Target, a ketosteroid isomerase homolog from Actinomycetes: MTPQQAADRLLAAFAAHDTAGYFACFAGDATFLFHTTPGLLRSRSDYEQLWYGWESDGFRVLSCTSSDQDMRVYGDTAIFTHSVRTIVFSDGAEQTLTERETIVFRHDGDQWLAVHEHLSGDPS

Starting design, a minibinder of 66 residues: QSKYKFSSEAQMERFARAAFRAFLRKSGGAEEALERFERYIERRFSEEDAEEMMRLAREELAELEQ

Computed backbone of the complex, before any changes:
């Protein structure tokens, strides 16, 4: 598996709202920094619990388009950056989000797993 | 232009029931919730999927009213 294949797998699962496939892309000790959530999420499980709660209230990713992708490999670490336009259903309403994202992958055996995600708002 | 799609029937069912409940919580009653939900999904999903989601929403409503 290449780092780009790992990024493609993660994005496809997220865009399809494939919850099991999406979270399988992360290491268990992954951390997450979202501009919409106070503080750092310190494990995949912490993010999973938030996500399941959102789903119980009707949250769904309706579409996700990635652009301006850049992948840089530094030994067993890869840094992926891109812009995303995401349409979600949440809290009885549809929302369009334009964001920039960094995902850090770690080479782990025969695969690359995401170990950190930083999501920020688009300045434009 | 493009209509949204589901990756499985199970995903559609979970969405339809949970999204309908969200409309129900924000509506003055069941009739309004069904009308608003129908308008929302008809504009965004295929006719086939929208019809199935309305069936699921009515089932969800019946279960909640028991």

The site combines hydrophobic strand residues of the target, including L62 and F89, with the charged R60, D91 and E94 and a neighboring stretch from E55 to G58. The binder's first helix lays F15, A19 and F23 against target F89, while its K26 pairs with target D91 and its Q11 hydrogen-bonds to the backbone of target A16 and H17. From the second helix, Y40 and R44 reach target E94. The binder's N-terminal loop runs past target R60 and L62.

Every structure and every effect on binding described here is computed, not measured. All substitutions are in the binder, and each candidate is built from the running best and compared with it.

## Candidate 1: F23I

F23I is superior by the score and becomes the running best. In the first helix, the old phenylalanine rests on target F89 alone, whereas isoleucine touches both F89 and target G92. A compact, branched side chain may fit better against this loop, where glycine leaves the backbone exposed. The gain comes even though binder Q11 loses its hydrogen bond to target A16.

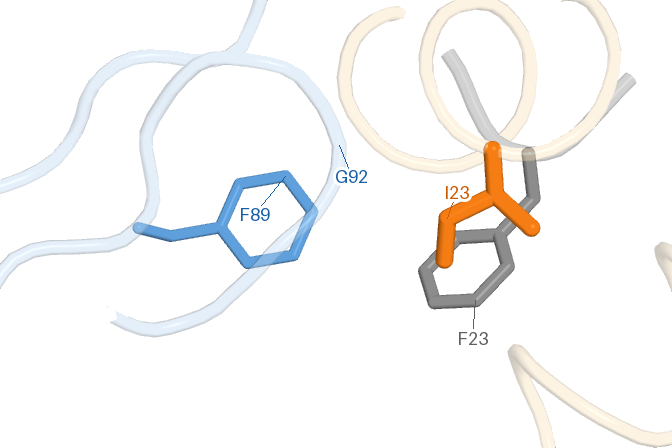
F23I beside target F89 and G92, with the old side chain in gray, the new one in orange and target residues in blue. The close-ups each come from a single predicted structure, whose polar contacts are dashed; the discussion ignores those that don't recur across predictions.

## Candidate 2: S7K+R44H

With S7K+R44H, predicted affinity falls sharply, and the binder cannot be placed reliably. Binder S7 has no steady contact to lose, but R44 lies against target E94 and forms a salt bridge that the shorter, mostly neutral histidine is unlikely to reproduce. That is a plausible cause, although this pair cannot separate the two substitutions.

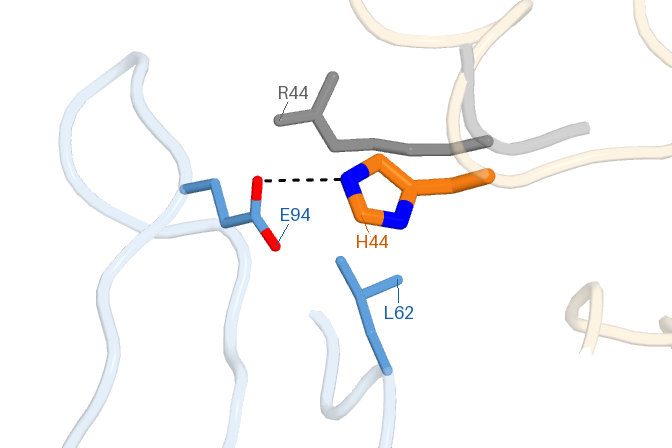
R44H near target L62 and E94.

## Candidate 3: I23L

I23L is inferior by the score, so isoleucine stays. Leucine gives up the packing on target F89 and only grazes target G92. Since the two side chains are isomers, shape is the likely explanation: isoleucine branches closer to the backbone and appears to put its bulk where this surface can meet it.

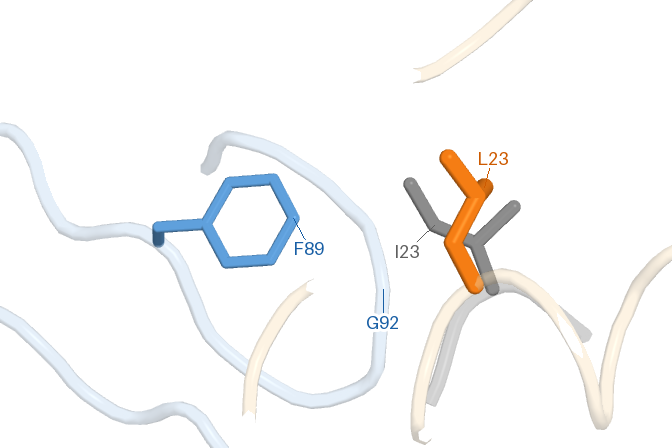
I23L next to target F89 and G92.

## Candidate 4: A22T+Y40W

A22T+Y40W is predicted to be harmless but no improvement, and is not kept. Binder A22 only brushes the target, while threonine hydrogen-bonds to the backbone of target D57 and meets D91 and G92. Tryptophan preserves the tyrosine's contacts with target F89 and E94, hydrogen bond included, and also reaches L62. A richer set of contacts does not necessarily make a better design.

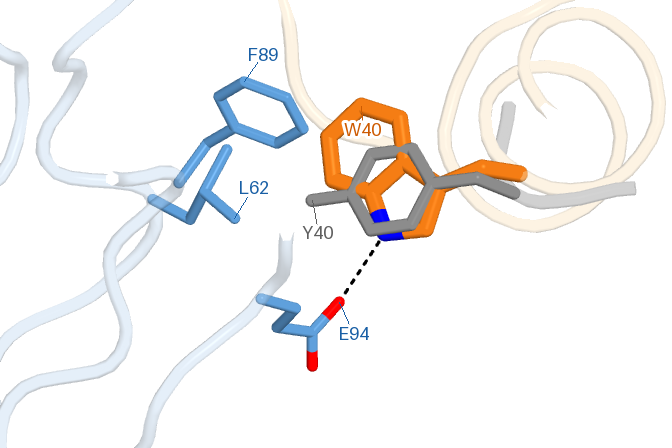
Y40W among target L62, F89 and E94.

## Candidate 5: Y40L

Y40L leaves predicted affinity about level, and the tyrosine is retained. Leucine still packs against target F89 but loses all contact with target E94, suggesting that the tyrosine's hydrogen bond is dispensable. Shifts elsewhere may compensate: binder Y4 and Q11 gain hydrogen bonds to target R60, as K5 lets go of R60 and Q11 of target H17.

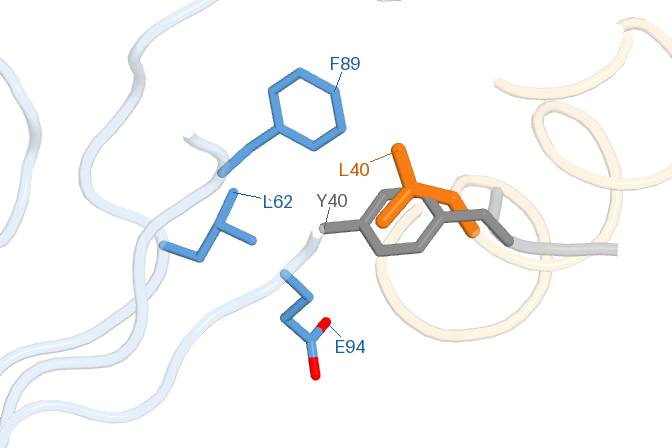
Y40L with target L62, F89 and E94.

## Candidate 6: A18Y

A18Y is predicted to be very harmful, leaving no dependable model of the complex. The alanine, on the first helix, lightly touches the target stretch from E55 to G58. Such faint contact can mean that there is little space to spare, and a tyrosine ring here probably holds the helix off the surface.

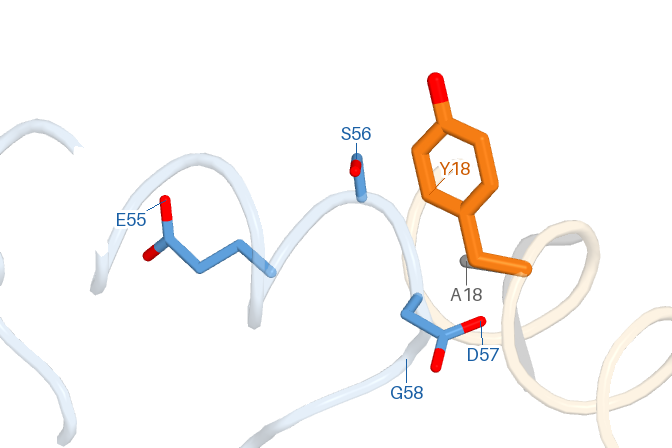
A18Y facing target E55, S56, D57 and G58.

## Candidate 7: F15I+A22N

F15I+A22N is far inferior by the score, and the binder's position becomes uncertain. Binder F15 spans target R60 and F89, a reach that isoleucine may lack. Asparagine, meanwhile, puts a larger polar group where A22 skims target D57 and G92. Either substitution, or both, could be responsible.

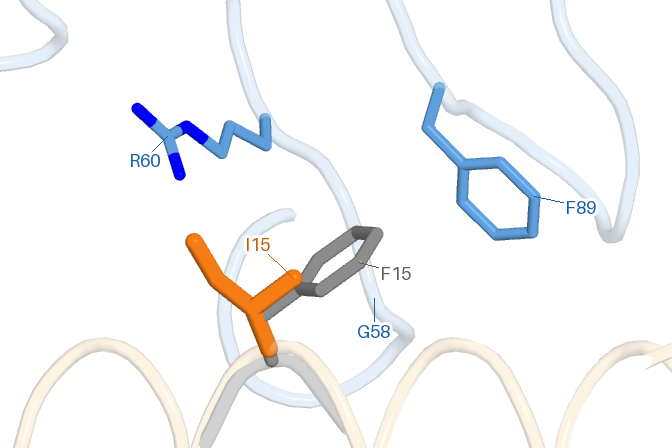
F15I laid onto the earlier design's pose, with target G58, R60 and F89.

## Candidate 8: F15A

Predicted affinity falls steeply with F15A, and no credible binding arrangement emerges. This time the loss belongs to position 15 alone. A phenyl ring can lie against both an arginine and another aromatic ring, so F15 plausibly ties target R60 and F89 into one patch. A methyl group would leave that space empty.

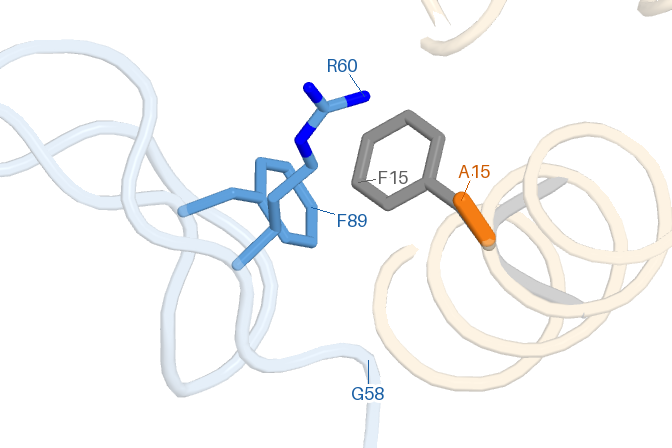
F15A superimposed on the earlier design's pose, near target G58, R60 and F89.

## Candidate 9: S2E

S2E is neutral by the score and is not carried forward. Neither serine nor glutamate makes a lasting target contact from this spot near the binder's N-terminus, so the added charge apparently has nothing to act on.

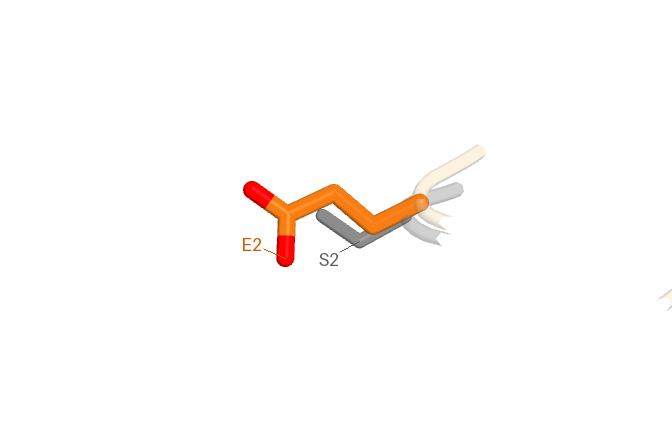
S2E, with no target residue close enough to be drawn.

## Candidate 10: A19K+R25E

For A19K+R25E, predicted affinity drops heavily, and the model finds no reliable fit. Binder A19 sits directly on target F89, where a long, charged lysine would be hard to bury. R25 lies at the edge of target D57, so glutamate would bring two negative charges together. Both explanations are reasonable, and neither is tested alone.

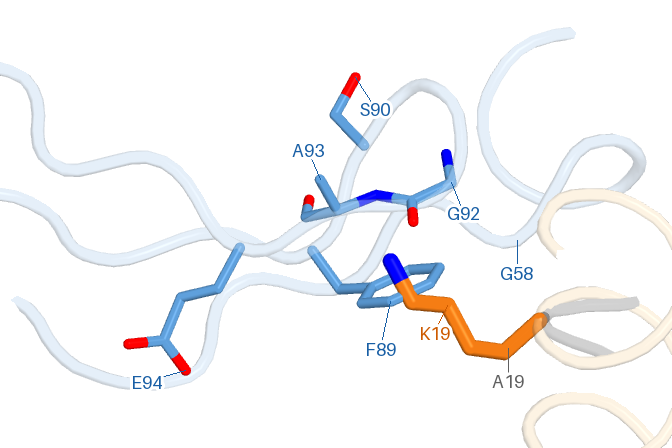
A19K laid onto the earlier design's pose, with target residues including F89, G92 and E94.

## Candidate 11: R21H

R21H is predicted to be harmful and is set aside. The arginine, in the first helix, just reaches target S56, while histidine makes no steady contact. Binder Q11 regains its hydrogen bond to target A16, without making up the difference. So faint a lost contact does not fully explain the result.

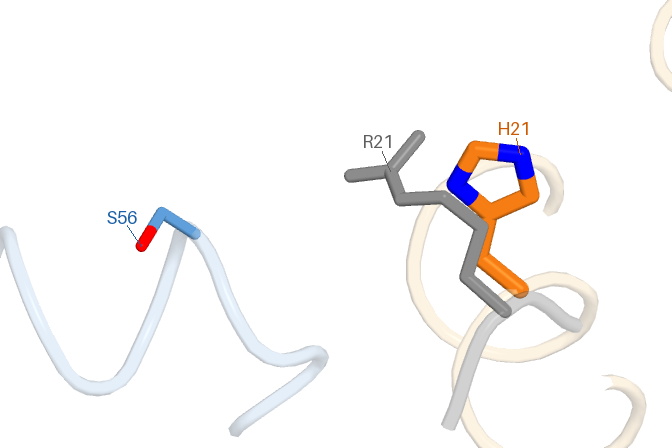
R21H near target S56.

## Candidate 12: R21Y

R21Y also proves inferior by the score. Like histidine, tyrosine fails to keep the arginine's light touch on target S56. The two results suggest a preference for arginine's flexible reach or its positive charge, which would suit the nearby target acids E55 and D57.

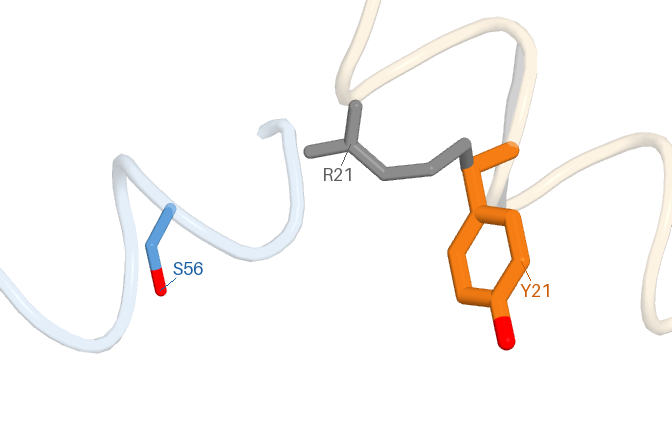
R21Y near target S56.

## Candidate 13: A18K

A18K causes a large fall in predicted affinity, with no trustworthy placement of the binder. A lysine might seem a good partner for target E55 and D57, both of which the alanine brushes. Yet an aromatic and a flexible, charged side chain have now fared equally poorly, which points to size as the limit at position 18.

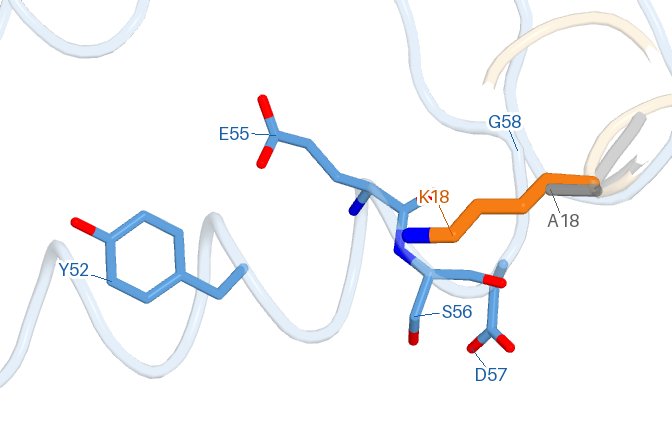
A18K laid onto the earlier design's pose, with target Y52 and E55 to G58.

## Candidate 14: F6D

F6D is predicted to be severely harmful, and the complex is no longer modelled with confidence. From the N-terminal loop, the phenylalanine packs against target R60. Aspartate offers that arginine an opposite charge but little surface, so broad contact with the ring seems to matter more here than charge pairing.

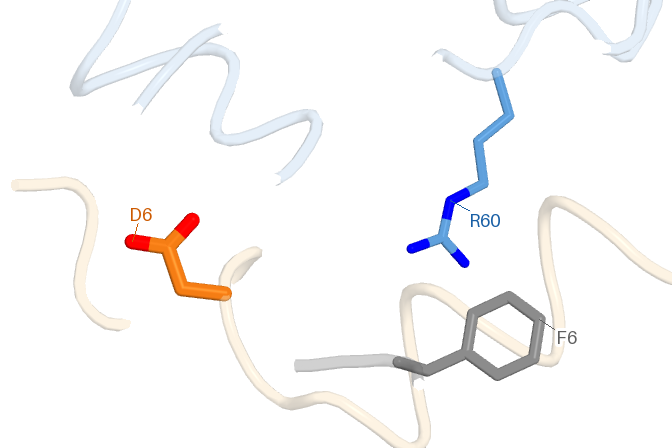
F6D superimposed on the earlier design's pose, beside target R60.

## Candidate 15: K5Q+Q11Y

K5Q+Q11Y comes out far inferior by the score, without a convincing bound structure. Binder K5 bonds to target R60 through its backbone, which glutamine could in principle also do. Tyrosine replaces the Q11 amide, bonded to the backbone of target H17, with a bulky ring. Crowding at position 11 is the more natural suspect, but remains unproven.

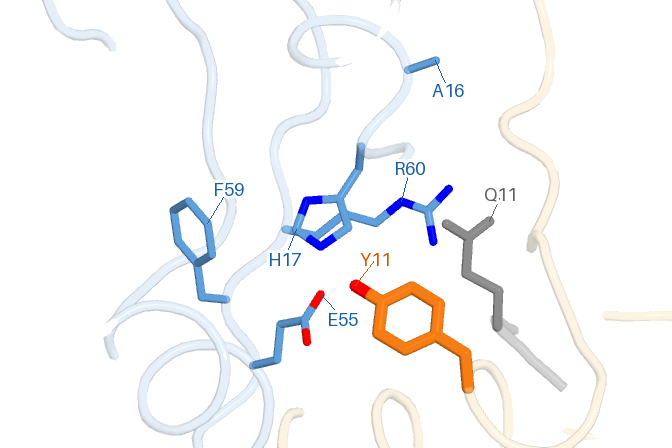
Q11Y among target A16, H17, E55, F59 and R60.

## Candidate 16: S7K+Q11E

With S7K+Q11E, predicted affinity rises greatly, and this becomes the running best, with I23 retained. Glutamate trades the glutamine's hydrogen bond to target H17 for a salt bridge with target R60. K7 only grazes target A16, where serine had no steady contact. Binder Y4 now packs on R60 and hydrogen-bonds to it, while the K5 backbone bond disappears.

Target R60 is thus held by both aromatic rings and a complementary charge. The salt bridge is an attractive explanation, though neither substitution is tried alone.

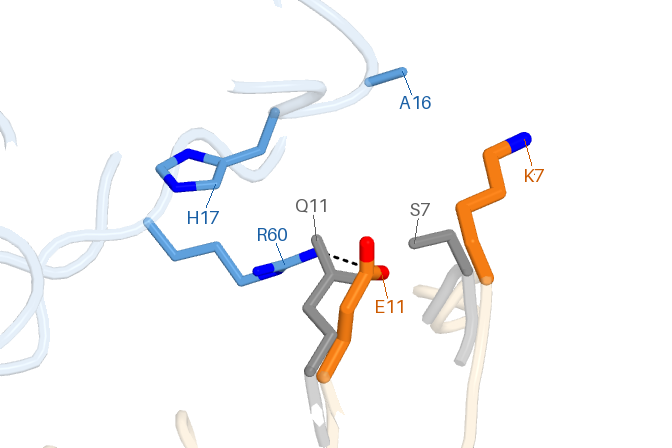
Q11E and S7K with target A16, H17 and R60.

## Candidate 17: Y4I+Y40R

Y4I+Y40R is markedly inferior by the score and is discarded. Isoleucine keeps the loop's contact with target L62 but loses both the packing and the hydrogen bond to target R60. Arginine stays on target F89 yet does not engage E94, despite their opposite charges. Binder R21 also loses a hydrogen bond that it makes to the target S56 backbone in the running best. The blame cannot be divided, though the earlier tolerance of Y40L suggests that losing the E94 contact is not the whole cause.

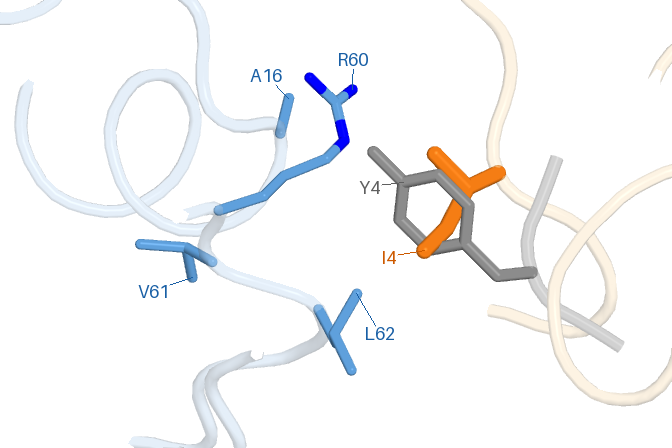
Y4I beside target A16, R60, V61 and L62.

## Candidate 18: R44H

R44H on its own is predicted to be strongly harmful, and the binder's placement becomes unreliable. The substitution removes the arginine that pairs with target E94, and in this setting histidine apparently cannot take over. That makes R44H the likelier source of the loss in candidate 2, especially as K7 is now part of the running best.

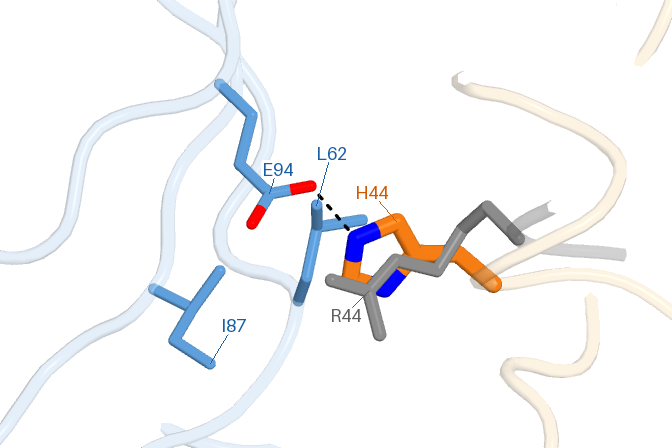
R44H with target L62, I87 and E94.

## Candidate 19: Y40L+R44H

Y40L+R44H is predicted to be harmless, about level with the running best, which stays in place. Leucine keeps target F89 and gives up E94. In place of the arginine's salt bridge, H44 hydrogen-bonds to target E94 and packs against it and L62. Binder A22 gains contact with target F89 and binder F45 with L62, while R21 loses its bond to target S56.

Only Y40L separates this from the previous candidate, so it offsets the predicted harm of R44H. Perhaps the smaller leucine lets the second helix settle where histidine can reach the target.

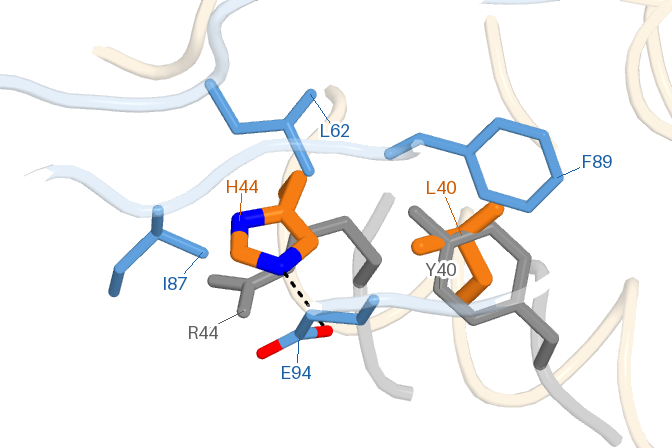
Y40L and R44H among target L62, I87, F89 and E94.

## The resulting design

The best design overall is candidate 16, carrying S7K+Q11E+F23I: QSKYKFKSEAEMERFARAAFRAILRKSGGAEEALERFERYIERRFSEEDAEEMMRLAREELAELEQ

It is far superior to the starting design by the score, and its interface is predicted with confidence.

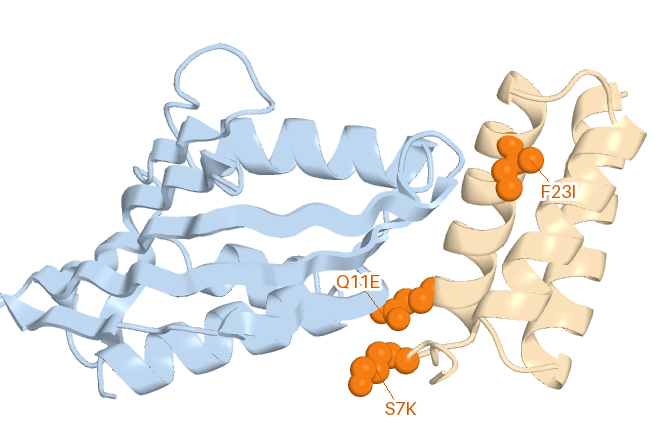
The whole final complex, with the target in pale blue, the binder in pale orange and the side chains that differ from the start as orange spheres.

## What this target wants

The predictions favor a binder organized around target R60 and F89. R60 is met by the aromatic Y4, F6 and F15 and the acidic E11, which is supported only together with K7. F89 takes hydrophobic cover from F15, the small A19, I23 and Y40. At position 23, isoleucine is preferred to phenylalanine and leucine, while position 40 accepts leucine and, alongside A22T, tryptophan.

Around this core, the predictions favor long, basic side chains: R21 bonds to the target S56 backbone, and R25, K26 and R44 pair with target D57, D91 and E94, respectively. K26 is never varied, so its contribution is untested.

They argue against bulk at position 18, removing the ring at 6 or 15, and histidine or tyrosine at 21. Histidine at 44 is disfavored beside Y40 but tolerated beside L40, so those positions are best chosen together. Lysine at 19, an acid at 25, tyrosine at 11 and the other substitutions seen only in losing pairs deserve caution, although their separate effects are unknown.